Designing a nanobody against a DUF2249 domain

A tryptophan, with its broad indole ring, sits on a helix in the binding site of this target, a DUF2249 domain-containing protein from Hydrogenophilus. Around it lie other hydrophobic side chains, a glutamate and proline-rich loops. The binder is a 122-residue nanobody, numbered sequentially along its chain.

Target sequence: MSDPAVAHDKPWAEPPPGFTEVGCVTIDARTWLPPEPFNRTIETLETLHPDQWIRLLLYRHPLPLFDALDEWGWRYSCHDHGDGTVEIHIWKPLP

Starting nanobody: QVQLAESGGGLVQAGGSLRLSCAASGRDYFGISQGWFRQAPGKERDFVAGIDEFYGDKYYADSVKGRFTITRDNYKNTLYLQMDSLKPEDTAVYYCKGDYYDRDTRKFEEVWGQGTLVTVSS

Every structure and binding effect described here is a prediction, not a measurement.

At the start, the nanobody's CDR1 and CDR3 loops lie against helical target residues, including I42, E46 and the tryptophan, W72. CDR2 meets target F38, L58 and the loop from Y59 to P62. Each candidate makes one change to the current lead, the best design so far, and is compared with it.

The first candidate changes F to W at position 54, in CDR2, and predicted binding is greatly reduced. The phenylalanine nestles among target P37, F38, L58, P62 and L65. Tryptophan keeps these neighbours and adds target L56, while binder Y55 loses target Y59. The larger ring may crowd the pocket and disturb the residue next door.

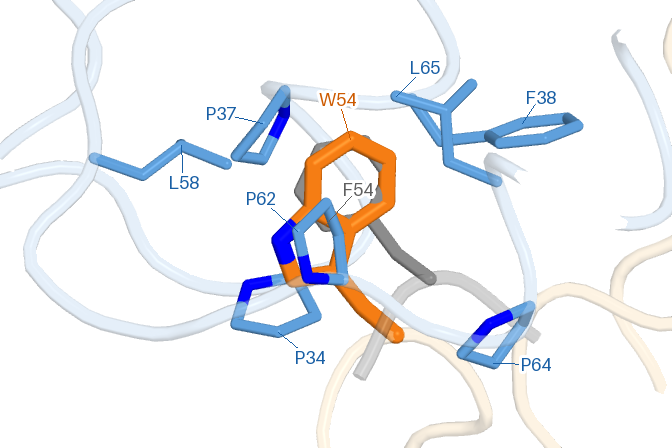
F to W at position 54 among target P37, F38, L58, P62 and L65, with the old side chain gray, the new one orange and target residues blue. The close-ups each come from a single predicted structure, whose polar contacts are dashed; the text goes by what most predictions agree on, which may be fewer bonds.

Changing Y to L at position 101, in CDR3, is predicted to be very harmful. The tyrosine rests against target I42, E46 and W72 and hydrogen-bonds to E46. With leucine, the binder cannot be placed reliably. Leucine is shorter and has neither ring nor hydroxyl, so it probably cannot span this partly polar surface.

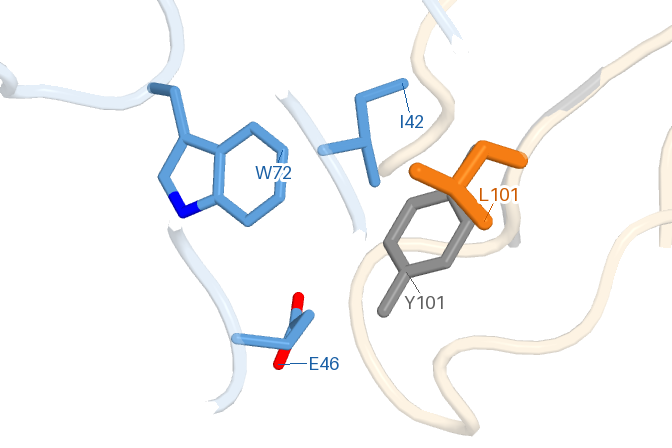
Y to L at position 101, laid onto the earlier pose, with target I42, E46 and W72.

With F to Y at position 30, in CDR1, the nanobody is predicted to bind more weakly. The phenylalanine touches target I42, A68 and W72. Tyrosine gains a hydrogen bond to target E46 but gives up A68, and binder Y55 loses target Y59. The new bond apparently does not repay the lost packing.

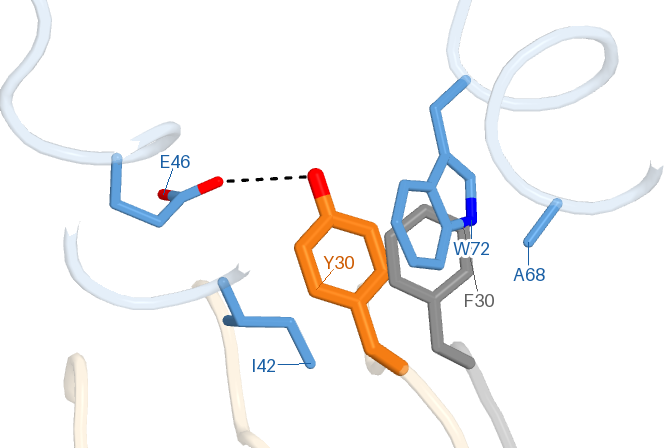
F to Y at position 30, with target I42, E46, A68 and W72.

The change of D to Y at position 57, in CDR2, is strongly disfavored by the calculation. The aspartate forms a salt bridge with target R60, which a neutral tyrosine cannot replace, and no dependable binding arrangement emerges. The charge pair may help anchor this loop.

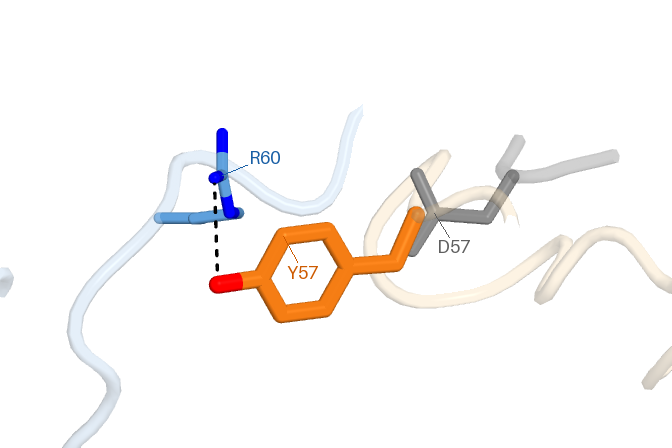
D to Y at position 57, beside target R60.

The modelled interface deteriorates sharply with D to P at position 52, also in CDR2. The aspartate lies against target P34, whereas the proline variant's position on the target is uncertain. Proline restricts the backbone and removes its amide hydrogen, so it may distort the loop that presents binder F54 and Y55.

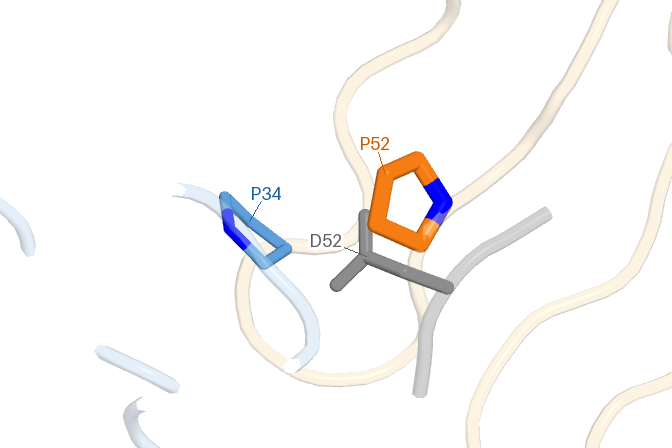
D to P at position 52, beside target P34.

Changing F to W at position 30 improves predicted binding, and this candidate becomes the current lead. Tryptophan keeps target I42, A68 and W72, extends to F38 and L45, and hydrogen-bonds to E46. Target I42 also gains contact with binder I32 and loses it with binder F108. The indole seems to suit this spot because it offers both a wide hydrophobic face and an NH donor.

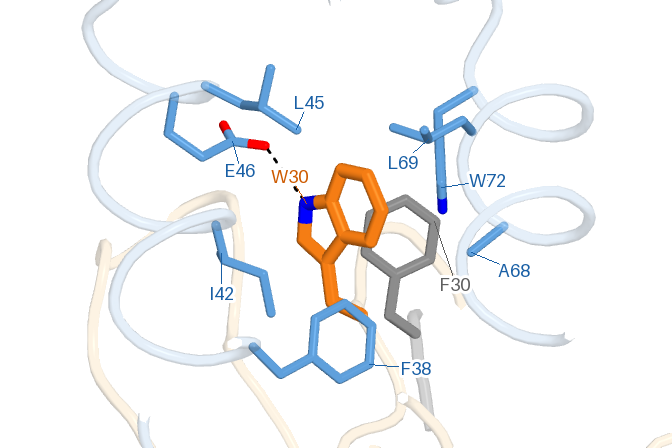
F to W at position 30, with target F38, I42, L45, E46, A68 and W72.

With E to R at position 53, in CDR2, predicted binding falls steeply. In the current lead, the glutamate lies against target F38. Arginine instead forms a salt bridge with target E71. Meanwhile, binder W30 loses its hydrogen bond to target E46, binder R106 loses one to the E46 backbone, and binder I32 parts from target I42. The new charge pair may pull the binder out of its fit.

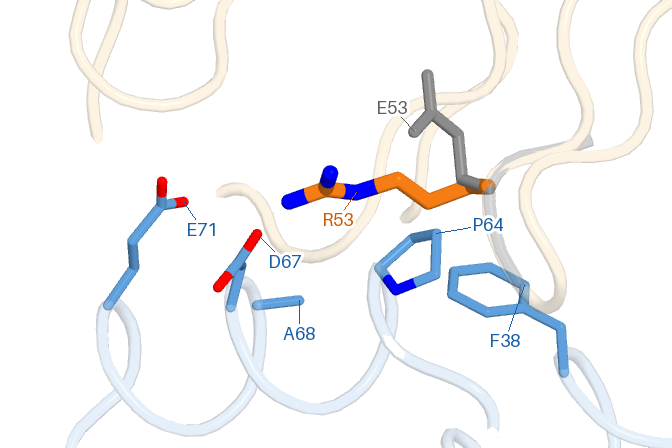
E to R at position 53, with target F38, D67, A68 and E71.

A candidate with Y to L at position 55, in CDR2, is predicted to bind much more weakly. The tyrosine covers target P34, L58 and the stretch from Y59 to P62, but leucine retains only Y59, R60 and P62. Binder F54 picks up target L56, while binder W30, I32 and D52 lose target F38, I42 and P34, respectively. The flat ring probably supports the seating of the whole binder.

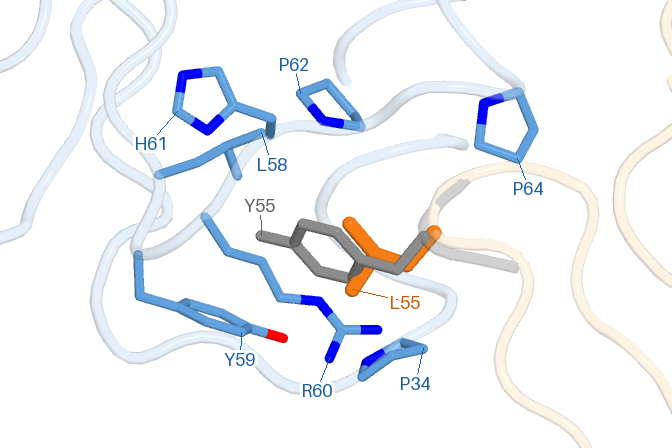
Y to L at position 55, with target P34, L58 and the Y59 to P62 loop.

The change of D to N at position 28, in CDR1, is favored by the calculation and joins W30 in the current lead. Both side chains only graze target W72, and binder R106 loses its hydrogen bond to the target E46 backbone, so the contacts do not explain the gain. Removing a negative charge near an acidic target surface is one possible reason.

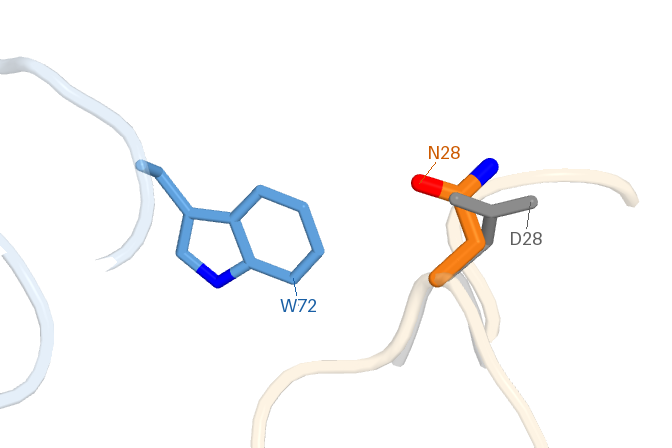
D to N at position 28, near target W72.

Changing Y to K at position 101 greatly reduces predicted binding. In the current lead, the tyrosine lies on target I42 and E46. Lysine could in principle pair with that glutamate, yet the model finds no convincing placement for the binder. Together with the leucine result, this suggests that neither a smaller hydrophobic group nor a positive charge replaces the tyrosine ring.

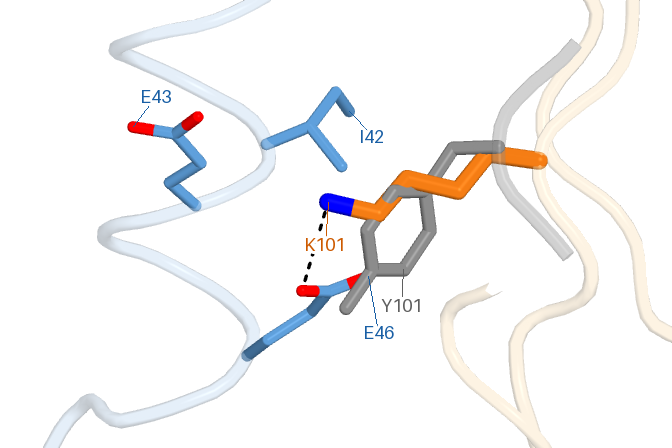
Y to K at position 101, with target I42, E43 and E46.

With F to R at position 54, the modelled interface deteriorates badly. The binder adopts a different pose, with arginine against target L63 and P64 and in a salt bridge with D67. The pocket around target F38, L58 and L65 presumably accepts a charge poorly. Since tryptophan also fares badly, both size and chemistry seem to matter here.

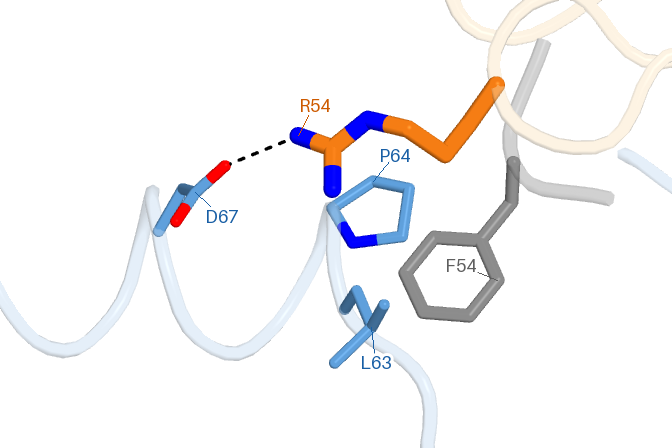
F to R at position 54, with the old binder laid onto the new pose and target L63, P64 and D67 drawn.

Changing I to V at position 32, in CDR1, leaves predicted binding essentially unchanged, and the current lead keeps isoleucine. The shorter valine still touches target F38 but no longer reaches I42. That contact appears dispensable, perhaps because binder W30 and Y101 also cover I42.

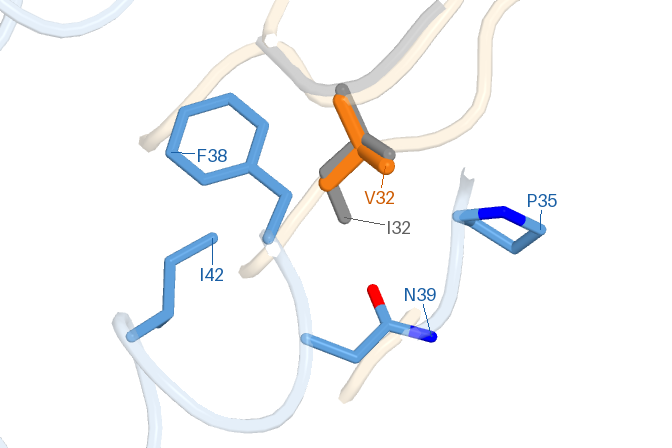
I to V at position 32, with target P35, F38, N39 and I42.

The change of F to Q at position 108, in CDR3, is predicted to do substantial harm. The phenylalanine rests on target N39 and E43, and glutamine trades this for a hydrogen bond to N39. Binder I32 also loses target I42, and binder R103 loses its packing against target E46. Even over polar residues, a ring's broad contact can apparently outweigh a hydrogen bond.

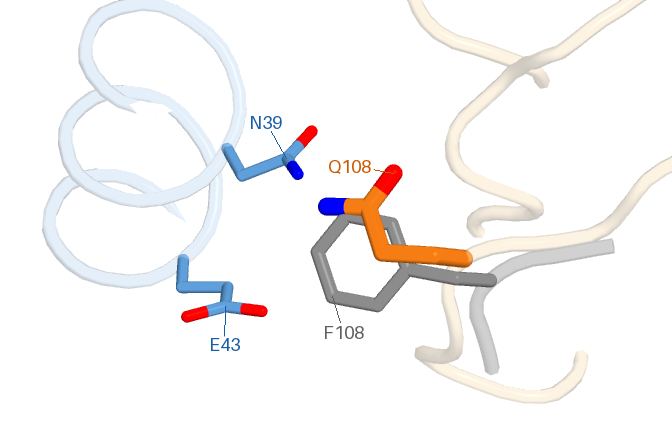
F to Q at position 108, with target N39 and E43.

Predicted binding is severely reduced by Y to T at position 55. The tyrosine's spread across target P34, L58 and the Y59 to P62 loop gives way to a model with no trustworthy pose. Threonine has a hydroxyl but little reach, which, as with leucine, points to a need for the large ring.

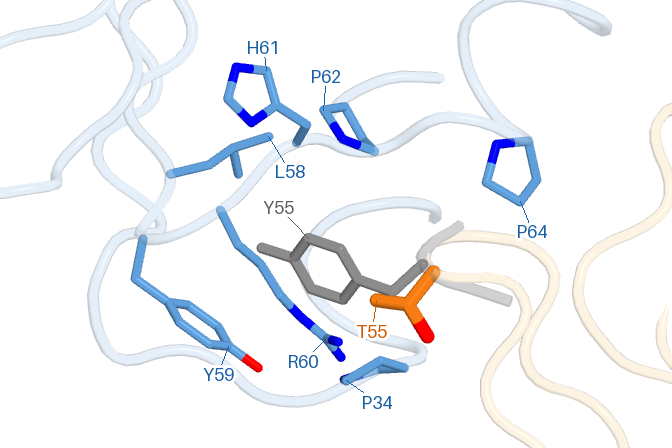
Y to T at position 55, laid onto the earlier pose, with target P34, L58 and the Y59 to P62 loop.

Changing R to K at position 103, in CDR3, is predicted to be harmless but no real help, so arginine stays. In the current lead, it lies against target E46 and W72 and forms a salt bridge with E46. Lysine keeps the bridge and the W72 contact, and binder W30 gains target W74. Either long, positive side chain seems to serve.

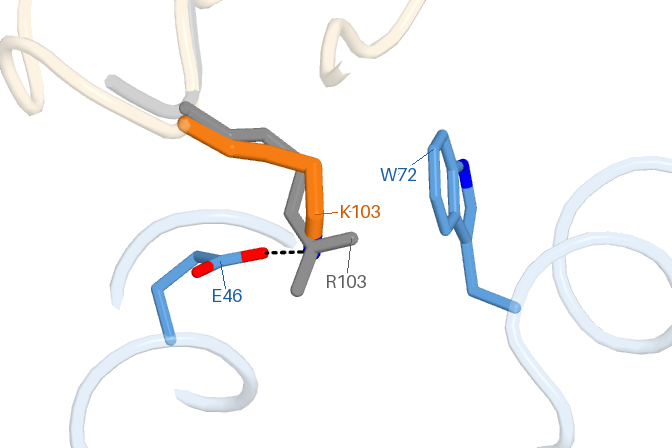
R to K at position 103, with target E46 and W72.

With W to Y at position 30, the nanobody is predicted to bind more weakly. Tyrosine keeps target I42, W72 and the hydrogen bond to E46, but loses F38, L45 and A68. Binder F54 gains target L56, and binder R103 packs less against target E46. Because both rings make the hydrogen bond, tryptophan's advantage likely comes from its wider packing.

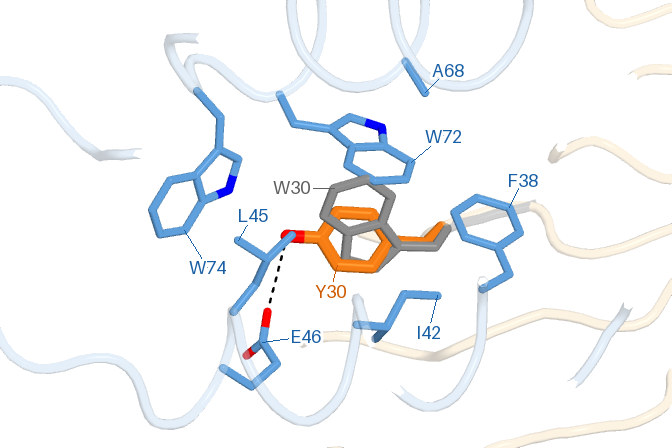
W to Y at position 30, with target F38, I42, L45, E46, A68 and W72.

The best design overall carries F to W at position 30 and D to N at position 28. It is predicted to bind much more tightly than the starting nanobody, and its interface is modelled with confidence.

Final nanobody: QVQLAESGGGLVQAGGSLRLSCAASGRNYWGISQGWFRQAPGKERDFVAGIDEFYGDKYYADSVKGRFTITRDNYKNTLYLQMDSLKPEDTAVYYCKGDYYDRDTRKFEEVWGQGTLVTVSS

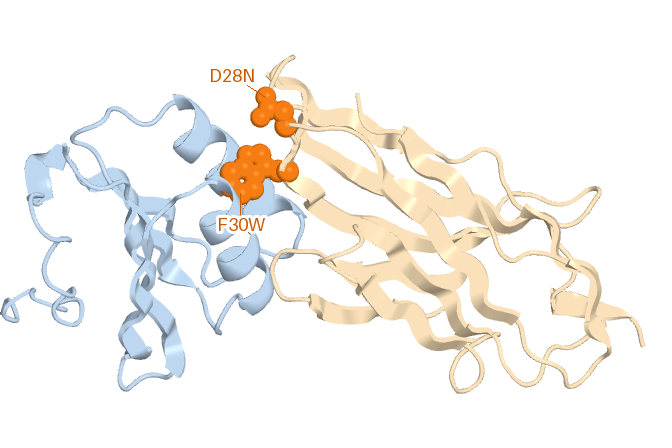
The final complex, with the target pale blue, the binder pale orange and the side chains that differ from the start as orange spheres.

For this target, the predictions favor aromatic side chains matched to their surroundings. Binder position 30 does best with tryptophan, which spans the helical surface around target I42 and W72 and bonds to E46. Position 54 favors phenylalanine in the pocket by target F38 and L58, and position 55 favors tyrosine along the Y59 to P62 loop. In CDR3, Y101 and F108 are preferred over the non-aromatic replacements tried.

Around these rings, the predictions favor aspartate at binder position 57 facing target R60, arginine or lysine at 103 facing target E46, and asparagine over aspartate at 28. Position 32 accepts isoleucine or valine. They disfavor proline at 52, arginine at 53, a larger or positively charged residue at 54, and giving up established packing for a new hydrogen bond or salt bridge.